# Side-chain swaps in a minibinder against a Jeotgalibacillus protein

The target was a Jeotgalibacillus protein containing a sporulation initiation phosphotransferase B C-terminal domain; the sequence used may represent a single domain.

Target sequence: MKEKIGALDLLQHSRHDWMNRLQIIKGNLELANVERAREVIEEIVIEMRQEAQLSALGVPHLSEWLLTYNWVRRARLMVKFEVLTDGRLPIEMDPTLYEWLKGVVDKLEQSVCDGVDNELYFIMEIDQEQSAFHVTIEYEGGELKDSPKNWLKDINCKRVEPALTWYGSTSTQFAVKASFELFPVSR

Starting 87-residue minibinder: PKDAKKMSVEELVANLKRDGKAYEEGRGGDEAIKAMKVYMHALMAKIEKSGNKTQLNEEQIKVIIESLKILREYFAKNNLSFRFTPQ

Structure prediction before any mutation:
Amino acid sequence: MKEKIGALDLLQHSRHDWMNRLQIIKGNLELANVERAREVIEEIVIEMRQEAQLSALGVPHLSEWLLTYNWVRRARLMVKFEVLTDGRLPIEMDPTLYEWLKGVVDKLEQSVCDGVDNELYFIMEIDQEQSAFHVTIEYEGGELKDSPKNWLKDINCKRVEPALTWYGSTSTQFAVKASFELFPVSR
Amino acid sequence: PKDAKKMSVEELVANLKRDGKAYEEGRGGDEAIKAMKVYMHALMAKIEKSGNKTQLNEEQIKVIIESLKILREYFAKNNLSFRFTPQ
Repeated sequence: MKEKIGALDLLQHSRHDWMNRLQIIKGNLELANVERAREVIEEIVIEMRQEAQLSALGVPHLSEWLLTYNWVRRARLMVKFEVLTDGRLPIEMDPTLYEWLKGVVDKLEQSVCDGVDNELYFIMEIDQEQSAFHVTIEYEGGELKDSPKNWLKDINCKRVEPALTWYGSTSTQFAVKASFELFPVSR
Repeated sequence: PKDAKKMSVEELVANLKRDGKAYEEGRGGDEAIKAMKVYMHALMAKIEKSGNKTQLNEEQIKVIIESLKILREYFAKNNLSFRFTPQ
């Protein structure tokens, strides 16, 4: 993604997003689907908590990109996230994390097919015991044109490469954990 | 229950499949999720210790990915978090 989002654009997108959410709740209430309306409200509460936890990580470029990715029209991929732990990352990790995760999305966008629901999850956790930040990536969607095992190691490889732990990869699904050192040292 | 750390990859995947099915069919509840968490962490530890040399066939991979989805959805729905890093 090369589009820039200015402050006015952010306010406009935020307003439209809230209007859409409120219209869904209103519509379900008008149809007497009270249970569905309650579920939508609960989903929003969870999402807002996750957004707050992401913002608290201390990685502003990554956070802004993730929070606004779905606001720009995307024909092919929905990107979601979860933050499993409280805490702050060193600000120095922001460029590395942003460039690497954006690189994953950029490559995946080239690999997915139109006409199906393609979903990508970034599940983030701070591991104090290992001094690491783990990003578990889960994909489910249509058939991928390229296996992620073929291209994931090459993303932003001249900067920092996370350690990868593969839990599985098929033509329509994959799960892999990328582990970044919290305090990388000069070699 | 058997010590999950001593189980083979095949045993761990089979137990994940059994408990995931029980949960989805409404027979397992919170206990199935609790067991799946233990088996998944043991499996993740084995995969990590091997340095990605663990060989998984396509059926095993499908079970693992579906089990991860079940765990993620369960904990998100209950306003909890599933740690992907074993404790």

The site lay mainly on the target's β-strands, where Leu84, Ile123 and Tyr167 offered nonpolar surface among the acidic Glu82, Glu125, Glu138 and Glu140. All structures and all gains or losses in binding were computed, and none was checked by experiment. Each variant was compared with the baseline, the best design up to that point.

## F84K

Lysine replaced binder Phe84, a loop residue that rested against target Leu84, Ile123 and Thr136 and hydrogen-bonded through its backbone to Glu125. Predicted binding was far weaker, and the swap was dropped. No reliable pose emerged, probably because a charged group suited this largely nonpolar patch poorly.

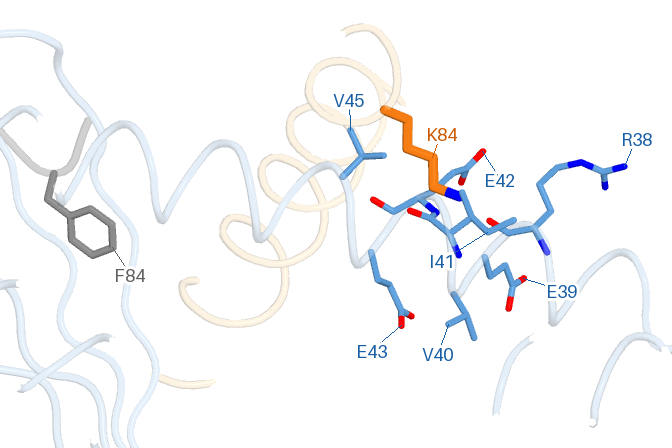
F84K laid onto the baseline pose, with the old side chain gray, the new one orange and target residues, including Ile41 and Glu42, blue. Dashes in these pictures mark polar contacts in a single prediction; the text counts only contacts that most of the models share.

## N79Q

Binder Asn79, in a loop that grazed target Arg49, became glutamine. The variant underperformed by a wide margin in silico and was set aside. It could not be placed with confidence, which so marginal a contact did not explain.

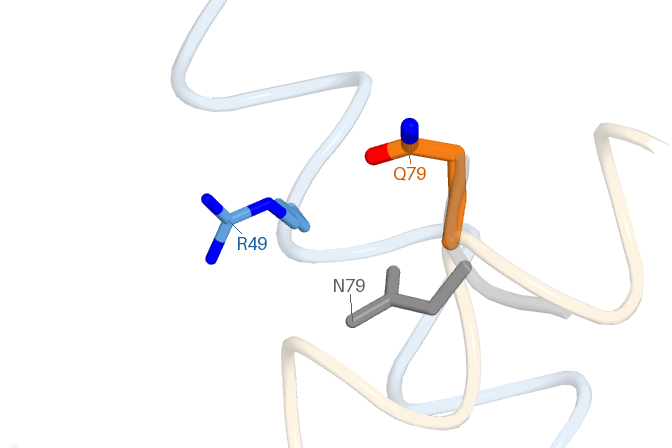
N79Q overlaid on the baseline pose beside target Arg49.

## I61L

In binder helix 3, Ile61 lay against target Gly168 and Thr170 and was changed to leucine. The predicted effect was strongly negative, so the baseline stood. The binding mode became uncertain. Moving the side-chain branch may have disturbed the fit of this version of the helix.

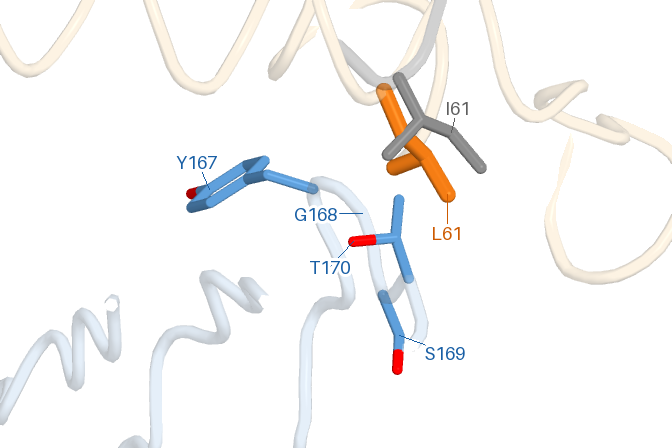
I61L superimposed on the baseline pose near target Gly168 and Thr170.

## S81W

Tryptophan replaced binder Ser81, a loop residue that only brushed target Leu84. This variant came out far behind in the prediction and was discarded. No dependable complex was obtained; the loop perhaps lacked room for an indole ring.

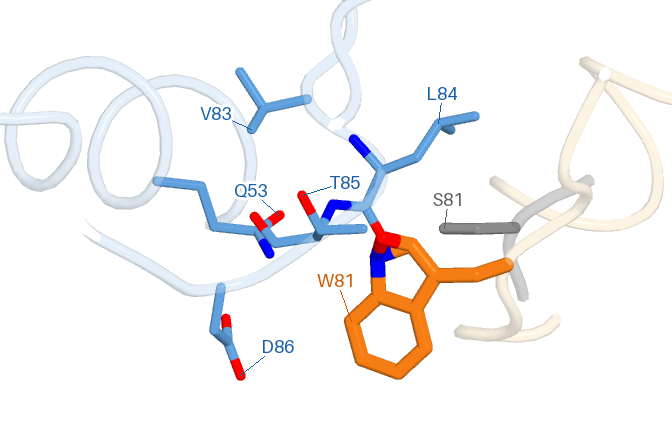
S81W with target Val83, Leu84 and Thr85.

## R72E

Arg72 of binder helix 3 contacted target Glu82, Tyr121 and Ile123 and formed a salt bridge with Glu138. Its swap to glutamate was expected to hurt greatly and was not kept. The pose was unresolved, consistent with repulsion from the neighbouring target carboxylates.

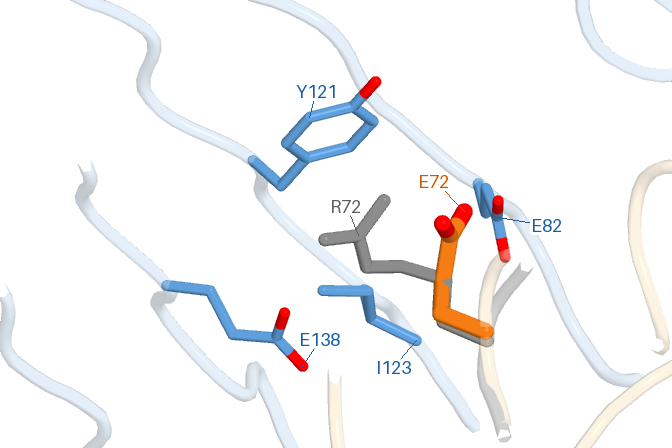
R72E laid onto the baseline pose among target Glu82, Tyr121, Ile123 and Glu138.

## R72V and S81F

Valine replaced binder Arg72, the partner of target Glu138, while phenylalanine replaced binder Ser81 at the edge of target Leu84. Predicted binding was much weaker, and neither swap was retained. There was no trustworthy pose. Loss of the salt bridge, added bulk in the loop, or both could have been responsible.

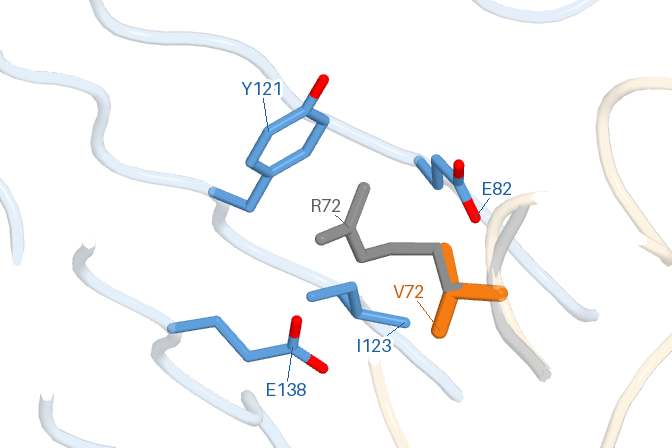
R72V overlaid on the baseline pose with target Glu82, Tyr121, Ile123 and Glu138.

## I61L and L68H

In binder helix 3, Ile61, against target Gly168 and Thr170, became leucine, and Leu68, against target Tyr167, became histidine. The pair far outperformed the baseline in silico, and both swaps were carried forward.

Binder His68 hydrogen-bonded to target Glu138, and binder Leu61 met target Gly168 and Gln173. Elsewhere, binder Gln55 engaged target Lys149 and Trp166, and binder Leu56 gained a backbone hydrogen bond with target Tyr167, although packing against target Thr165 and Phe174 was lost. Since I61L alone had fared poorly, histidine apparently made the difference, plausibly by giving the carboxylate a polar partner. Whether it needed leucine alongside was not tested.

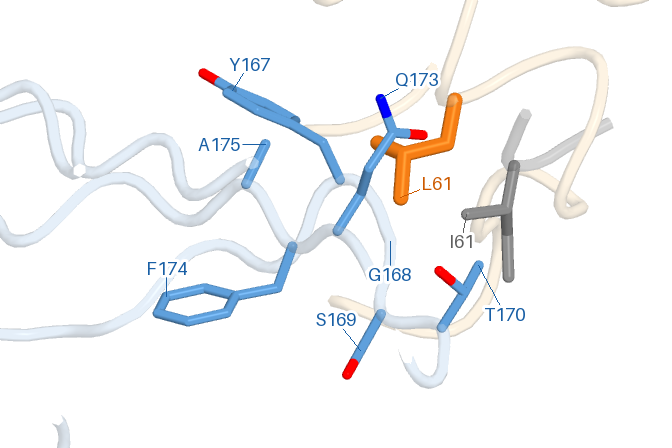
I61L near target Gly168, Thr170 and Gln173.

## K77I

Lys77 of binder helix 3, which skimmed target Glu42 and Ile46, became isoleucine. Predicted binding was essentially unchanged, and lysine stayed. The isoleucine settled against target Ile46, a contact perhaps too peripheral to matter.

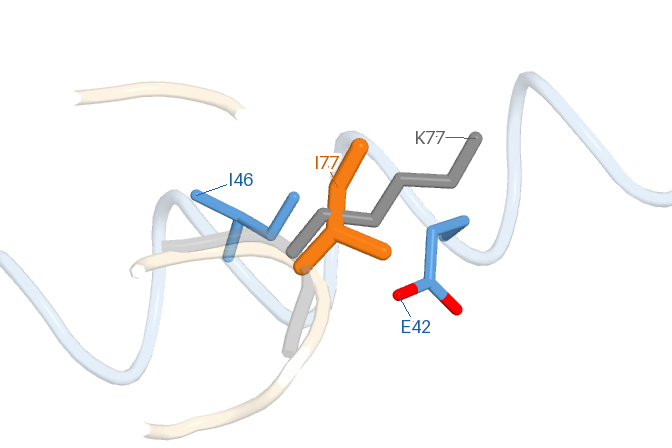
K77I beside target Glu42 and Ile46.

## I65N and R72H

Asparagine replaced Ile65 of binder helix 3, which touched target Glu140 and Gln173. Histidine replaced binder Arg72, by then salt-bridged to both target Glu82 and Glu138. The predicted effect was sharply negative, and the pair was dropped. No clear binding mode remained. Histidine, shorter and mostly neutral, was unlikely to preserve the bridges, but its effect could not be separated from that of the lost isoleucine.

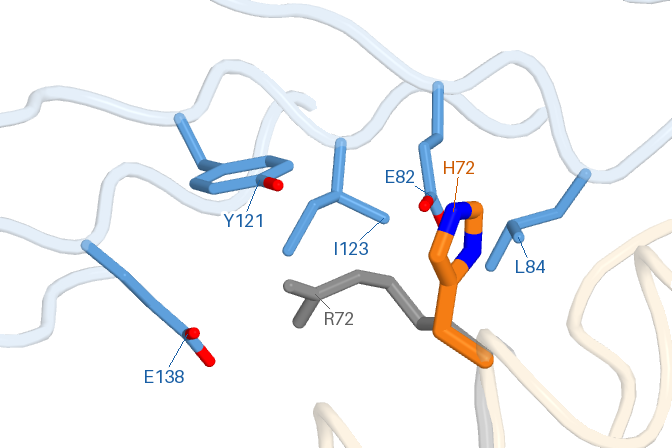
R72H superimposed on the baseline pose near target Glu82, Tyr121 and Glu138.

## F84R

Binder Phe84, then lying against target Leu84 and Ile123, was exchanged for arginine. The variant fell far behind in the prediction and was not adopted. As with lysine, no reliable pose was found, again suggesting that the patch disfavored positive charge.

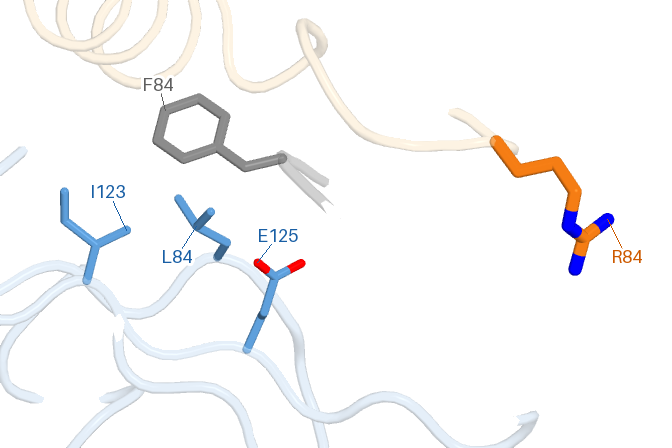
F84R laid onto the baseline pose with target Leu84, Ile123 and Glu125.

## F84I

Isoleucine was next placed at binder position 84, where phenylalanine covered target Leu84 and Ile123. Predicted binding was stronger, and this became the baseline. Binder Ile84 kept those contacts and the backbone bond to target Glu125 while also reaching Thr136. A compact, β-branched hydrophobe may have fitted better than a flat ring.

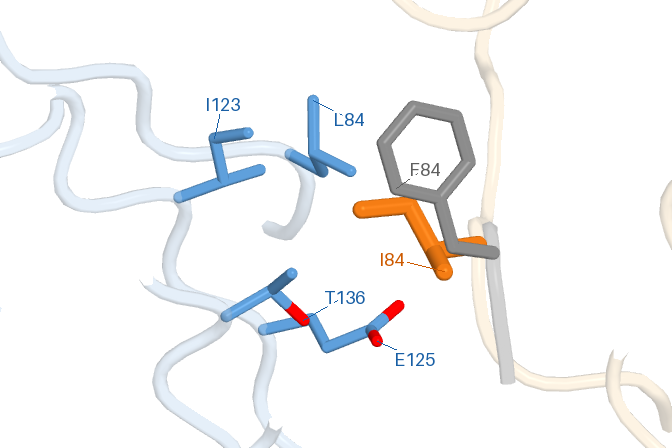
F84I among target Leu84, Ile123, Glu125 and Thr136.

## L56F and R83F

Two binder loop residues became phenylalanine. Leu56 had packed and paired backbones with target Tyr167, while binder Arg83 had touched target Thr85, salt-bridged to Glu125 and bonded to the Ile126 backbone. The variant underperformed badly in silico and was discarded. Its placement was uncertain, possibly through lost polar bonds or crowding near target Tyr167; neither swap was tested alone.

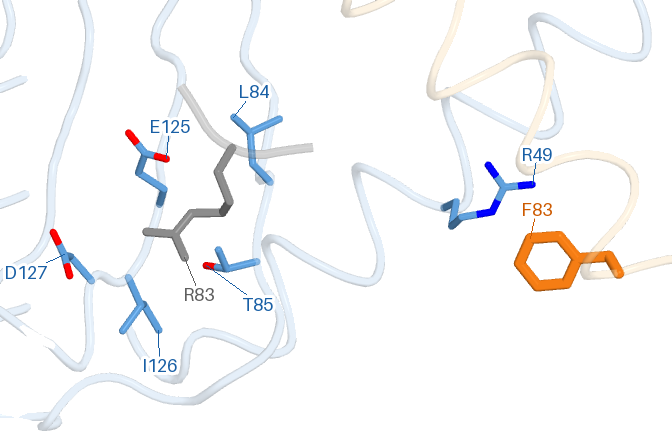
R83F overlaid on the baseline pose near target Thr85, Glu125 and Ile126.

## I84K

Lysine replaced binder Ile84, which sat on target Leu84, Ile123 and Thr136. The swap was expected to hurt severely, so isoleucine remained. Lysine found no lasting partner, and binder Arg83 and Thr85 lost hydrogen bonds to target Ile126 and Glu125, respectively. A hydrophobe here probably anchored the surrounding loop.

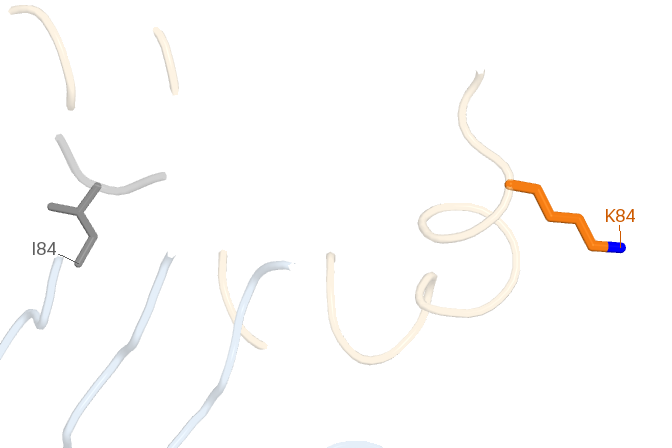
I84K with the old binder laid onto the new pose and no target residue near enough to draw.

## I64F

Ile64 of binder helix 3, which had no persistent target contact in this baseline, became phenylalanine. The variant came out ahead in the prediction and was carried forward. The ring reached target Tyr167 and Ala175, likely filling space that isoleucine left open. Binder Arg72, Asn79 and Ser81 gained contacts with target Tyr121, Arg49 and Leu84, respectively. Meanwhile, binder Arg72 lost its bridge to target Glu138, and the binder's terminal loop lost packing against target Ile123 and His134.

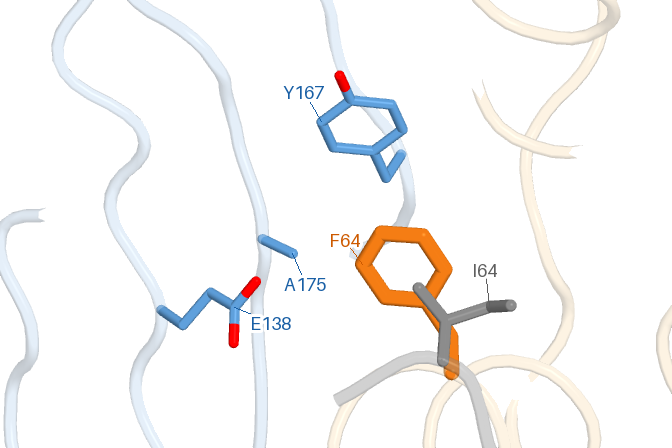
I64F with target Glu138, Tyr167 and Ala175.

## A76S and I84L

Serine replaced Ala76 of binder helix 3, against target Ile46, and leucine replaced binder Ile84, against target Leu84 and Thr136. The predicted effect was about neutral, and the baseline was kept. Serine still touched target Ile46, while leucine held target Leu84 and Glu125 but not Thr136. Binder Arg72 also stopped packing against target Glu82. Both conservative swaps seemed tolerated, though opposing effects could have cancelled.

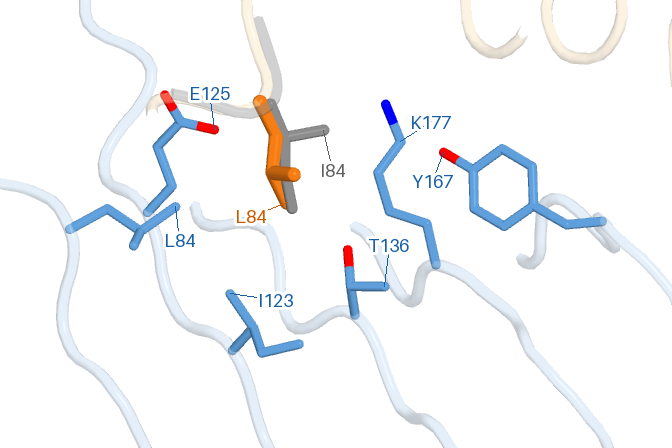
I84L near target Leu84, Ile123, Glu125 and Thr136.

## The design carrying I61L, I64F, L68H and F84I

The best design combined these four swaps. Its modelled interface was confident, and its predicted binding was far stronger than that of the start.

Final sequence: PKDAKKMSVEELVANLKRDGKAYEEGRGGDEAIKAMKVYMHALMAKIEKSGNKTQLNEEQLKVFIESHKILREYFAKNNLSFRITPQ

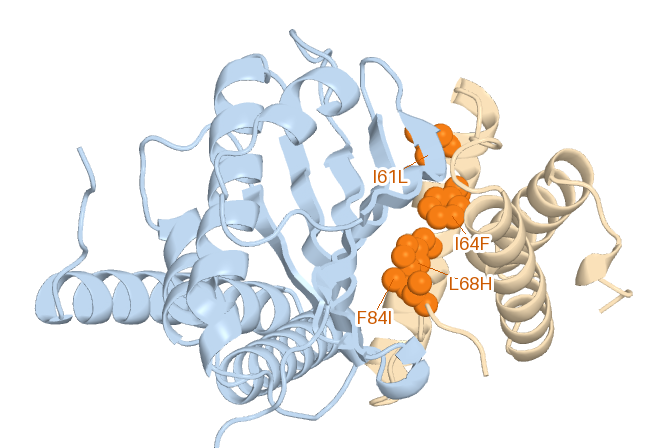
The final complex, with the target pale blue, the binder pale orange and side chains differing from the start as orange spheres.

The predictions favored an interface carried largely by binder helix 3 and the following loop. On the helix, they preferred an aromatic ring at position 64 against target Tyr167, histidine at 68 facing target Glu138, and arginine at 72 beside target Glu82. Leucine at binder position 61 was favored only together with His68. In the loop, they called for a hydrophobe at 84, with isoleucine ahead of phenylalanine, and supported keeping binder Asn79, Ser81 and, less certainly, Arg83. Binder features predicted to be worth avoiding were positive charge at 84, negative charge at 72, a bulky ring at 81 and even the modest lengthening to glutamine at 79.